Researcher: An arginine in a loop of our target, a YlxR domain-containing protein, meets the starting nanobody with both its backbone and its charged side chain.

The target sequence is: MARKKKIPVRTCLGCQEKQSKRELVRIVRTPESEIKLDPTGKANGRGTYVCPSEDCLEKALKKDKLKKALNTGVSEEEKEKIRTEWDQFQK

The starting binder is: QLQLVESGGGLVQAGGSLRLSCTASGSAYRMGWFRQGPGKEREFVAVIRVDDGSTYYVDSVKGRFTISRDNAKNTLYLQMNSLKSEDTAVYYCAAIPSPRGWLFDYWGKGTRVTVSS

This is the structural model for those sequences.
Amino acid sequence: MARKKKIPVRTCLGCQEKQSKRELVRIVRTPESEIKLDPTGKANGRGTYVCPSEDCLEKALKKDKLKKALNTGVSEEEKEKIRTEWDQFQK
Amino acid sequence: QLQLVESGGGLVQAGGSLRLSCTASGSAYRMGWFRQGPGKEREFVAVIRVDDGSTYYVDSVKGRFTISRDNAKNTLYLQMNSLKSEDTAVYYCAAIPSPRGWLFDYWGKGTRVTVSS
Repeated sequence: MARKKKIPVRTCLGCQEKQSKRELVRIVRTPESEIKLDPTGKANGRGTYVCPSEDCLEKALKKDKLKKALNTGVSEEEKEKIRTEWDQFQK
Repeated sequence: QLQLVESGGGLVQAGGSLRLSCTASGSAYRMGWFRQGPGKEREFVAVIRVDDGSTYYVDSVKGRFTISRDNAKNTLYLQMNSLKSEDTAVYYCAAIPSPRGWLFDYWGKGTRVTVSS
């Protein structure tokens, strides 16, 4: 990795803009196939990042964006679980 | 340079109660508890938003654990009731110091809780 950047950046799945990893919400598919929010940034599994806004969450939940980012199918029930967790953490 | 120091862990019978404390050396926006059981990854337990007291809990502890905070003492608490053997873990205090941060970057060293049957 180039030494010009010390702070990891990630692209928001919703709006496609780059932000510091610390200012993004990570959504992870664990090895046990659970999809959840990861506030530690360290959970095992494939993850993607979303800005902490309702607009970016809803964009990320549309179509196959999560499916492609997490390399697995995501049911409507799993999406609703993510919305619930999101609202609780954002309060 | 936010410092977090946990205390209150120990050995307790199943069905019993413990209260964990975490003293913070500075300001935080969100504070929370995480735990790591034997052979498991660290998992979320509870979080409180400092400015309005809003709380959120993992389903497995709802109704049994209560997160709270004493603003004057800059101290976070976790009241754990109806303890089960599954609650055996090292419990960590964690914090997000800024409203714009989402990731828990500050961690205590943990306090061990062992629930015997």

How do they fit together?

Modeller: That is target Arg22, numbering each chain sequentially rather than by an antibody scheme. The binder's CDR3 loop lies along it and reaches target Pro39, while framework and CDR2 residues meet the target's C-terminal end around Phe89. All structures and binding effects here are computed predictions, not experimental measurements. Each candidate is made from and compared with the best design so far, the template.

Researcher: What comes of Asp52→Glu in CDR2 with Leu103→Asp in CDR3?

Modeller: The pair is disfavored by the calculation. Binder Asp52 only grazes target Lys91, whereas Leu103 rests against target Lys21, Arg22 and Thr40 and shares a backbone hydrogen bond with Arg22. The candidate has no reliable pose. Putting a charge in that packed position may be costly, but the edits aren't separated.

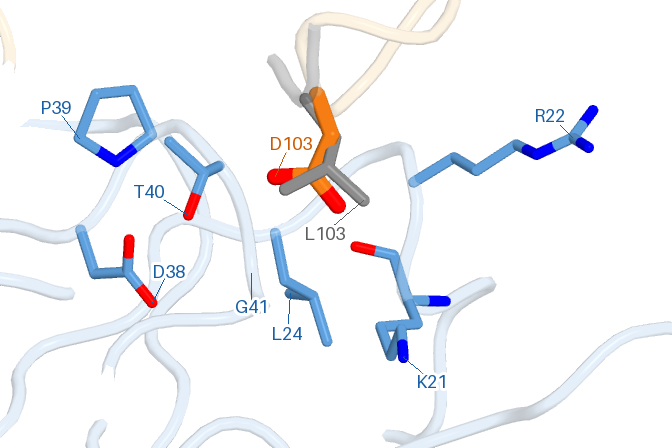
Leu103→Asp overlaid on the template's pose, with the old side chain gray, the new one orange, and target residues including Lys21, Arg22 and Thr40 blue. These views use one predicted model apiece and draw its polar contacts as dashes; the text counts only contacts that most of the models share.

Researcher: And Leu103→Met with Tyr106→Leu, both in CDR3?

Modeller: This candidate is favored and becomes the template. Met103 keeps the backbone bond and the contacts with target Lys21 and Arg22, and trades Thr40 for target Arg26, Gly41 and Tyr49. Its longer, flexible side chain seems to reach further into the site. Neither residue at binder position 106 touches the target consistently.

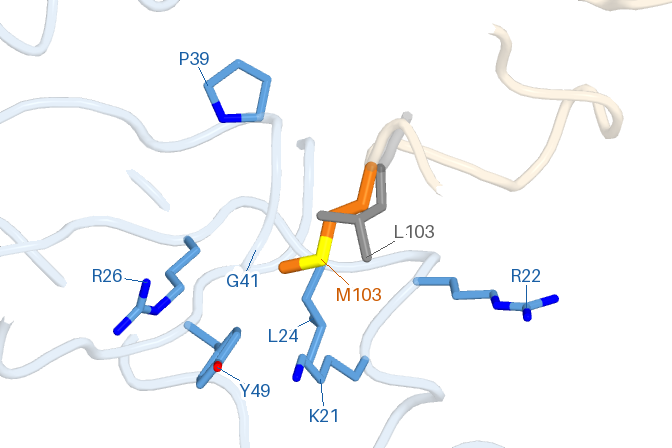
Leu103→Met among target Lys21, Arg22, Arg26, Gly41 and Tyr49.

Researcher: How does Arg100→Tyr fare, earlier in that loop?

Modeller: The calculation disfavors it. Binder Arg100 lies against target Glu23 and forms a salt bridge with it. Tyrosine has no positive charge to offer, which may be why the candidate cannot be placed with confidence.

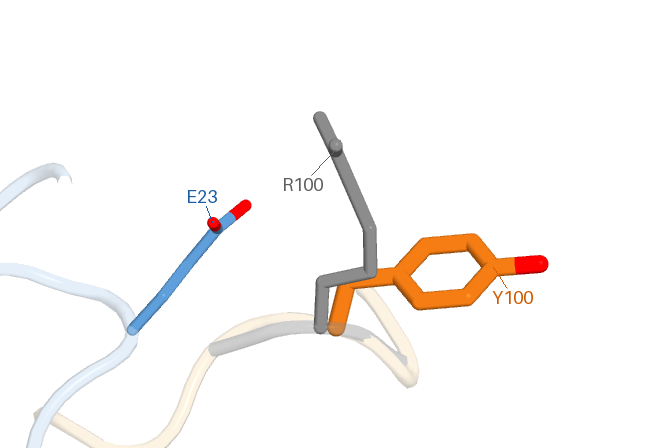
Arg100→Tyr beside target Glu23.

Researcher: What about Arg49→Gln in CDR2 with Asp105→Met in CDR3?

Modeller: Together they are strongly disfavored, and the pose is uncertain. In the template, Arg49 only brushes target Lys91, but Asp105 forms a salt bridge with target Arg22. Losing that charge pair is a plausible cause, though either edit could contribute.

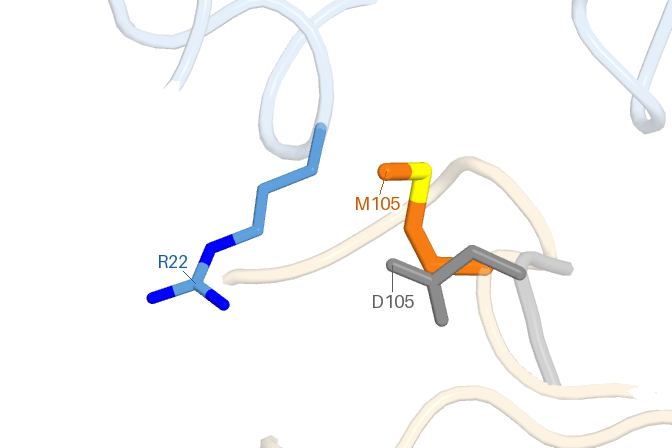
Asp105→Met beside target Arg22.

Researcher: Suppose the edit is Met103→Leu alone, leaving Leu106 in place.

Modeller: That is disfavored, so methionine stays. Leucine touches target Lys21, Arg22, Pro39 and Gly41, but loses Arg26, Tyr49 and the backbone bond to Arg22. This isolates binder position 103: both residues are hydrophobic, so methionine's advantage probably lies in its reach and unbranched shape.

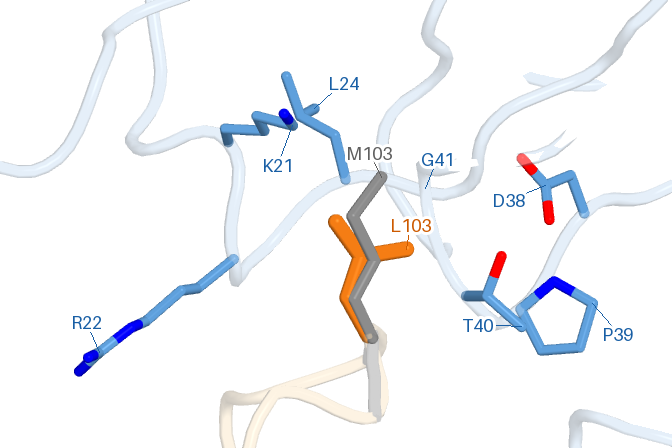
Met103→Leu near target Lys21, Arg22, Pro39 and Gly41.

Researcher: And Met103→Val with its neighbour Phe104→Gly?

Modeller: The calculation disfavors these heavily and finds no dependable pose. Binder Phe104 normally sits against target Pro39, with a hydrogen bond between their backbones. Glycine removes the ring and loosens the loop, while valine probably falls short of target Arg26 and Tyr49, which methionine reaches. Both losses could matter.

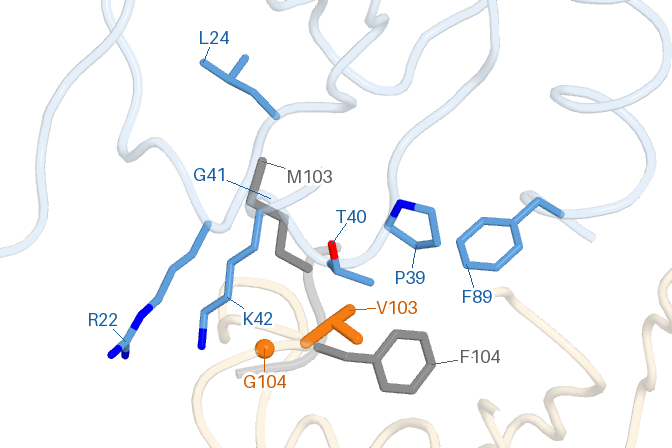
Met103→Val and Phe104→Gly overlaid on the template's pose, near target Arg22, Pro39 and Gly41.

Researcher: What happens with Arg30→Trp in CDR1 plus Phe104→Glu?

Modeller: They are disfavored by a wide margin. Binder Arg30 only skims target Phe89 and Gln90, and the candidate's placement is too uncertain to give new contacts. A carboxylate should be a poor partner for the nonpolar ring of target Pro39, but tryptophan's bulk may also interfere.

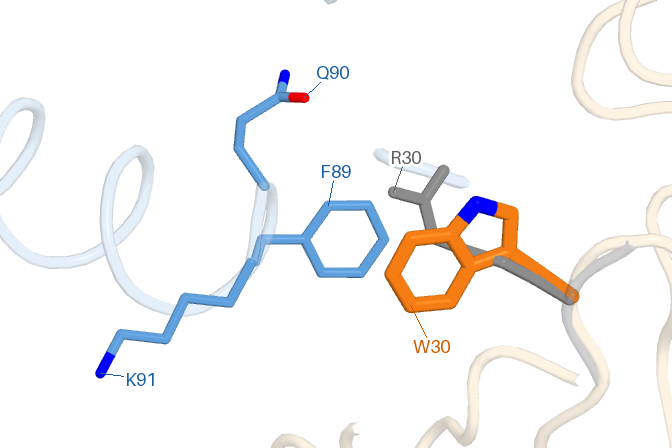
Arg30→Trp overlaid on the template's pose, by target Phe89, Gln90 and Lys91.

Researcher: What does Trp102→Ala do in CDR3?

Modeller: The calculation rates it about level, so the template stands. Tryptophan contacts target Leu24, Val25 and Leu37 through Pro39; alanine contacts target Glu23, Leu24, Val25 and Pro52. Both make a backbone hydrogen bond to target Arg22, although binder Tyr56 loses its contact with target Phe89. The large ring appears dispensable, perhaps because the backbone does much of the work.

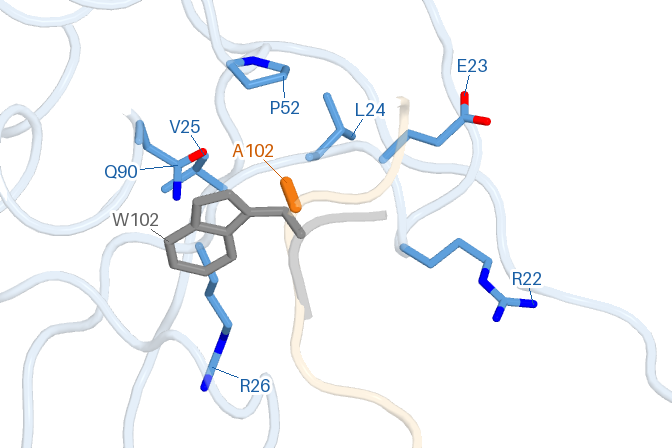
Trp102→Ala with target Arg22, Glu23, Leu24, Val25 and Pro52.

Researcher: And Arg100→Gly?

Modeller: It is disfavored, with no trustworthy pose. Glycine removes the side chain that lies against target Glu23 and pairs with its charge. Since bulky tyrosine also loses ground, charge looks a likelier explanation than size.

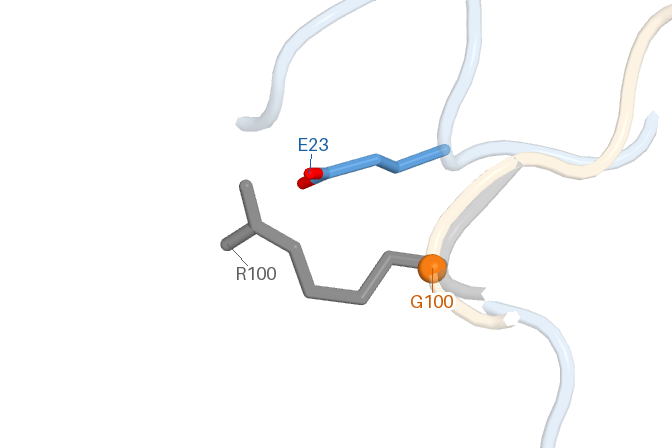
Arg100→Gly beside target Glu23.

Researcher: How about Trp102→Leu together with Phe104→Leu?

Modeller: This pair is strongly disfavored by the calculation. Both rings touch target Pro39 in the template, and the leucines' contacts cannot be assigned reliably. Because binder position 102 tolerates alanine, suspicion falls on position 104, though this candidate cannot settle it.

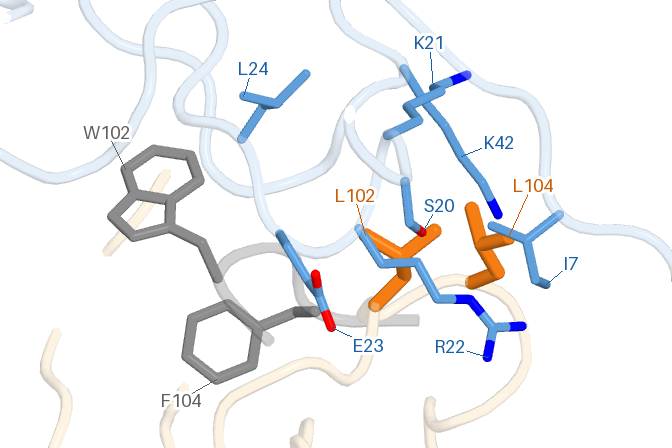
Trp102→Leu and Phe104→Leu overlaid on the template's pose, with target Lys21, Arg22, Glu23 and Leu24.

Researcher: What of Phe104→Ile by itself?

Modeller: It is strongly disfavored, leaving no convincing pose. Here the loss belongs to one position, and being hydrophobic is evidently not enough. A flat aromatic face suits a proline such as target Pro39, while isoleucine's branch near the backbone might disturb the hydrogen bond to it.

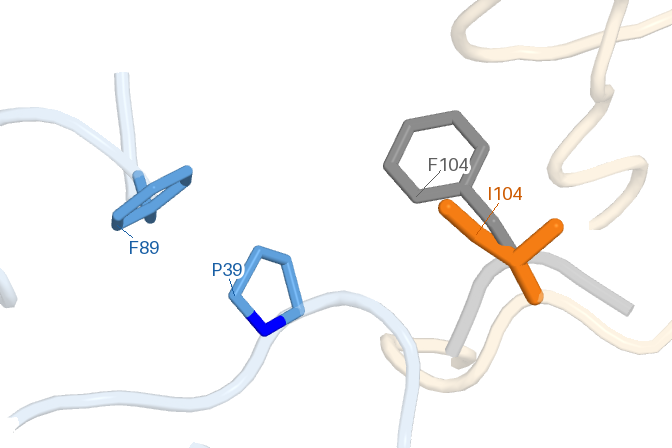
Phe104→Ile near target Pro39 and Phe89.

Researcher: And Trp102→Gln?

Modeller: The calculation favors it, and Gln102 joins the template. It keeps the backbone bond to target Arg22, touches the same target residues as alanine, and adds a hydrogen bond to target Gln90. That polar link, which neither tryptophan nor alanine makes, may explain the gain, even though binder Met103 loses its own backbone bond to Arg22.

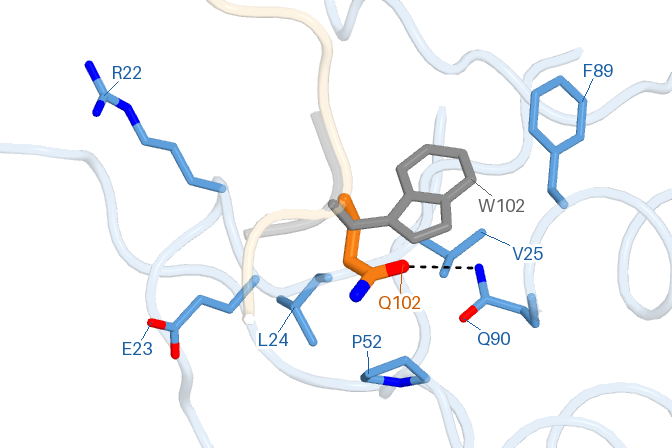
Trp102→Gln with target Arg22, Val25, Pro52 and Gln90.

Researcher: What follows from Arg100→Lys with the adjacent Gly101→Lys?

Modeller: They are neither favored nor disfavored, and aren't carried forward. Lys100 preserves the contact and salt bridge with target Glu23, consistent with a need for positive charge. Lys101 leans on target Arg22, which glycine hardly reaches, and also pairs with Glu23. Those added contacts bring no clear net gain.

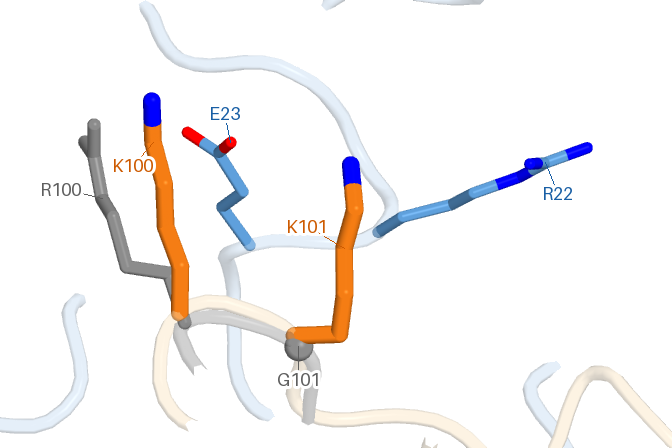
Arg100→Lys and Gly101→Lys beside target Arg22 and Glu23.

Researcher: How does Gly101→Ile compare?

Modeller: It is favored, giving a new template. Isoleucine turns a glancing contact with target Arg22 into steady packing, plausibly against the nonpolar stretch of that side chain, and may also stiffen the loop. Binder Asp105 stops packing against Arg22 but keeps its salt bridge.

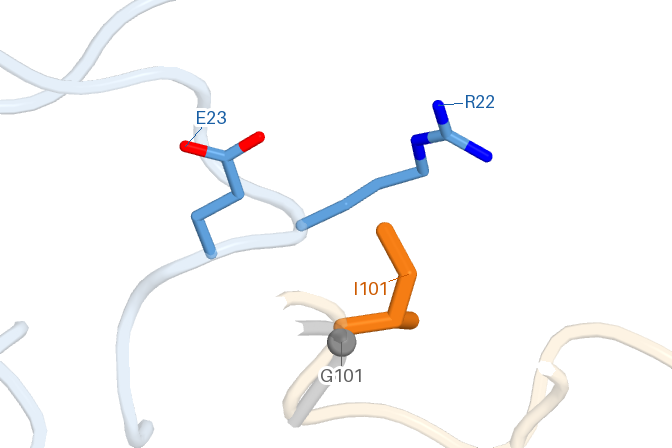
Gly101→Ile beside target Arg22 and Glu23.

Researcher: Back in CDR1, what about Arg30→Lys?

Modeller: The calculation has no real preference, so arginine stays. In the current template, Arg30 donates a hydrogen bond to the backbone of target Phe89. Lysine makes the same bond with the same charge, which fits the even result.

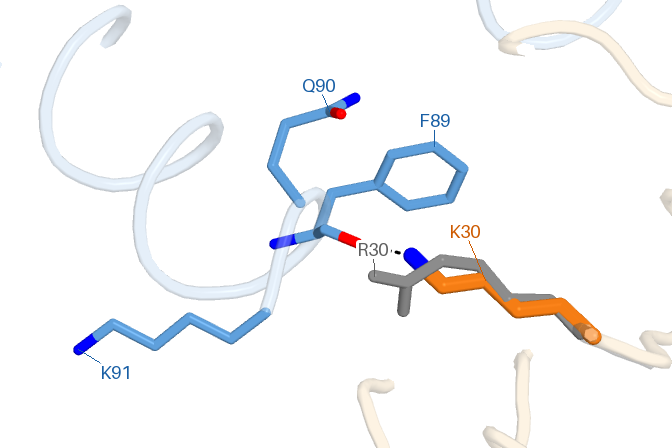
Arg30→Lys by target Phe89, Gln90 and Lys91.

Researcher: And Met103→Glu?

Modeller: That edit is disfavored. Methionine now nestles against target Lys21, Gly41 and Tyr49. Glutamate forms a salt bridge with Lys21 and touches target Arg22, but gives up Gly41 and Tyr49. The new charge pair apparently doesn't repay the lost packing and the cost of shedding water from a carboxylate.

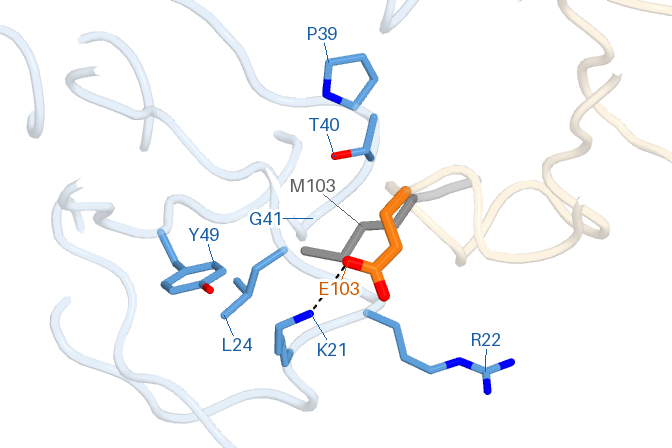
Met103→Glu among target Lys21, Arg22, Gly41 and Tyr49.

Researcher: Where does Arg30→Gln land?

Modeller: It is disfavored by the calculation. The hydrogen bond to the backbone of target Phe89 gives way to a faint contact. Glutamine can donate hydrogen bonds, but it is neutral and shorter than arginine or lysine, so reach or charge may be lacking.

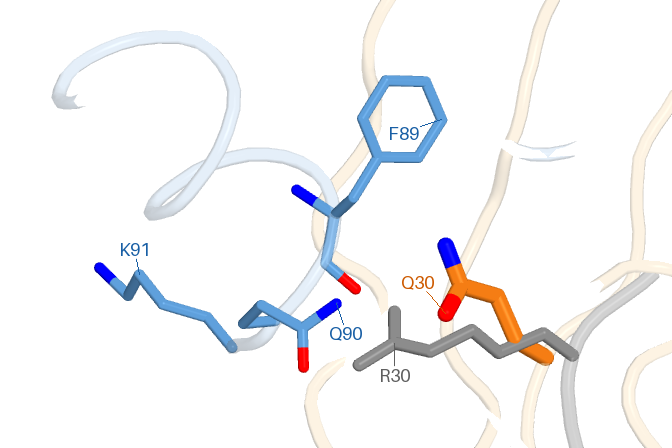
Arg30→Gln by target Phe89, Gln90 and Lys91.

Researcher: What does Phe104→Met do?

Modeller: The calculation disfavors it. Methionine retains the backbone bond to target Pro39 but loses the packing against it. That suggests phenylalanine's ring contributes in its own right, beyond positioning the backbone.

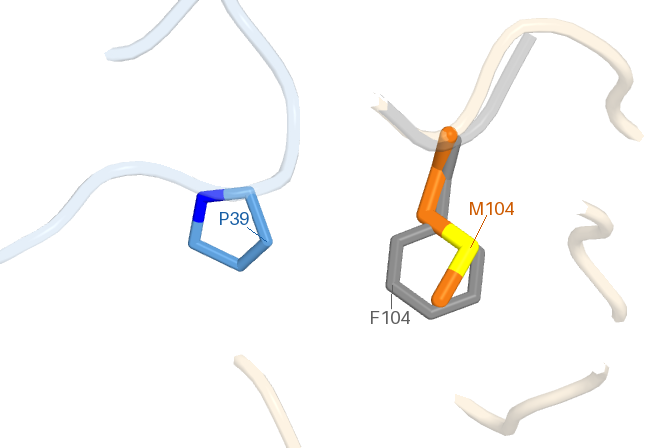
Phe104→Met beside target Pro39.

Researcher: And Ile101→Gln?

Modeller: It comes out disfavored, and isoleucine remains. Like glycine, glutamine scarcely meets target Arg22, where isoleucine sits snugly. Merely having a side chain seems insufficient; nonpolar bulk near the backbone may be what helps.

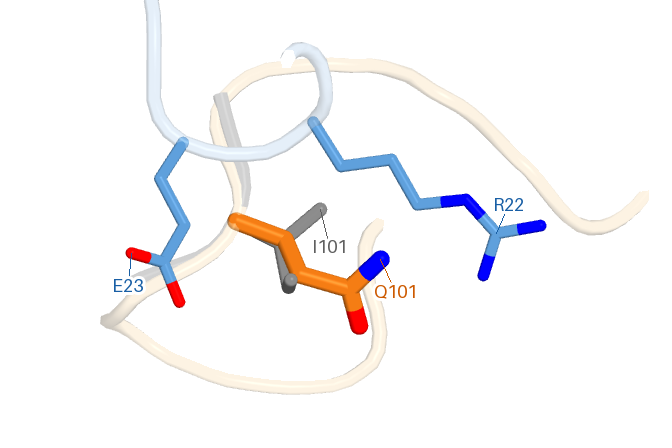
Ile101→Gln beside target Arg22 and Glu23.

Researcher: Which design is best overall?

Modeller: The one carrying Gly101→Ile, Trp102→Gln, Leu103→Met and Tyr106→Leu, although that last edit is never assessed alone. The calculation strongly favors this design over the start, and its interface is predicted with confidence.

Its sequence is: QLQLVESGGGLVQAGGSLRLSCTASGSAYRMGWFRQGPGKEREFVAVIRVDDGSTYYVDSVKGRFTISRDNAKNTLYLQMNSLKSEDTAVYYCAAIPSPRIQMFDLWGKGTRVTVSS

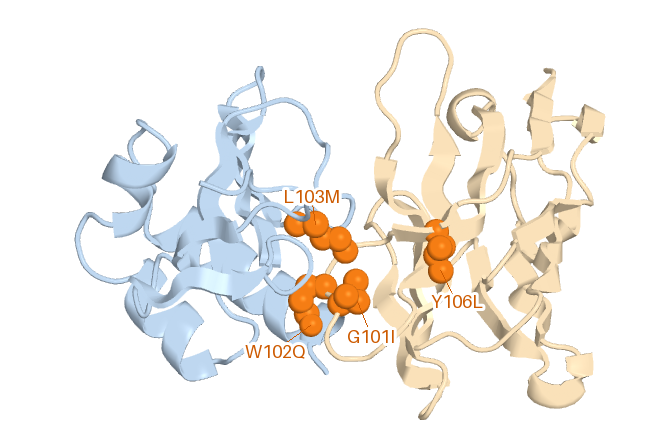
The whole final complex, with the target pale blue, the binder pale orange, and side chains that differ from the start as orange spheres.

Researcher: So what does this target want from a binder?

Modeller: The predictions favor a CDR3 that bonds to the backbone of target Arg22 and Pro39 and matches the side chains around them. That means a positive charge at binder position 100 for target Glu23, isoleucine at 101 against target Arg22, and glutamine at 102 reaching target Gln90. Position 103 does best with long, nonpolar methionine extending to target Tyr49, and 104 with phenylalanine's ring on target Pro39. Binder Asp105 pairs with target Arg22, though its separate worth is unknown.

Outside that loop, they favor arginine or lysine at binder position 30 for the backbone of target Phe89. Binder Phe44, Val47 and Tyr56 also surround Phe89, binder Phe34 and Trp107 meet target Thr40, and binder Glu41 and Arg49 bond to target Asn44 and Lys91 respectively. No single edit probes those supporting contacts.

The predictions advise against removing the charge at 30 or 100, putting branched or acidic residues at 103, and above all replacing Phe104 with a nonaromatic side chain.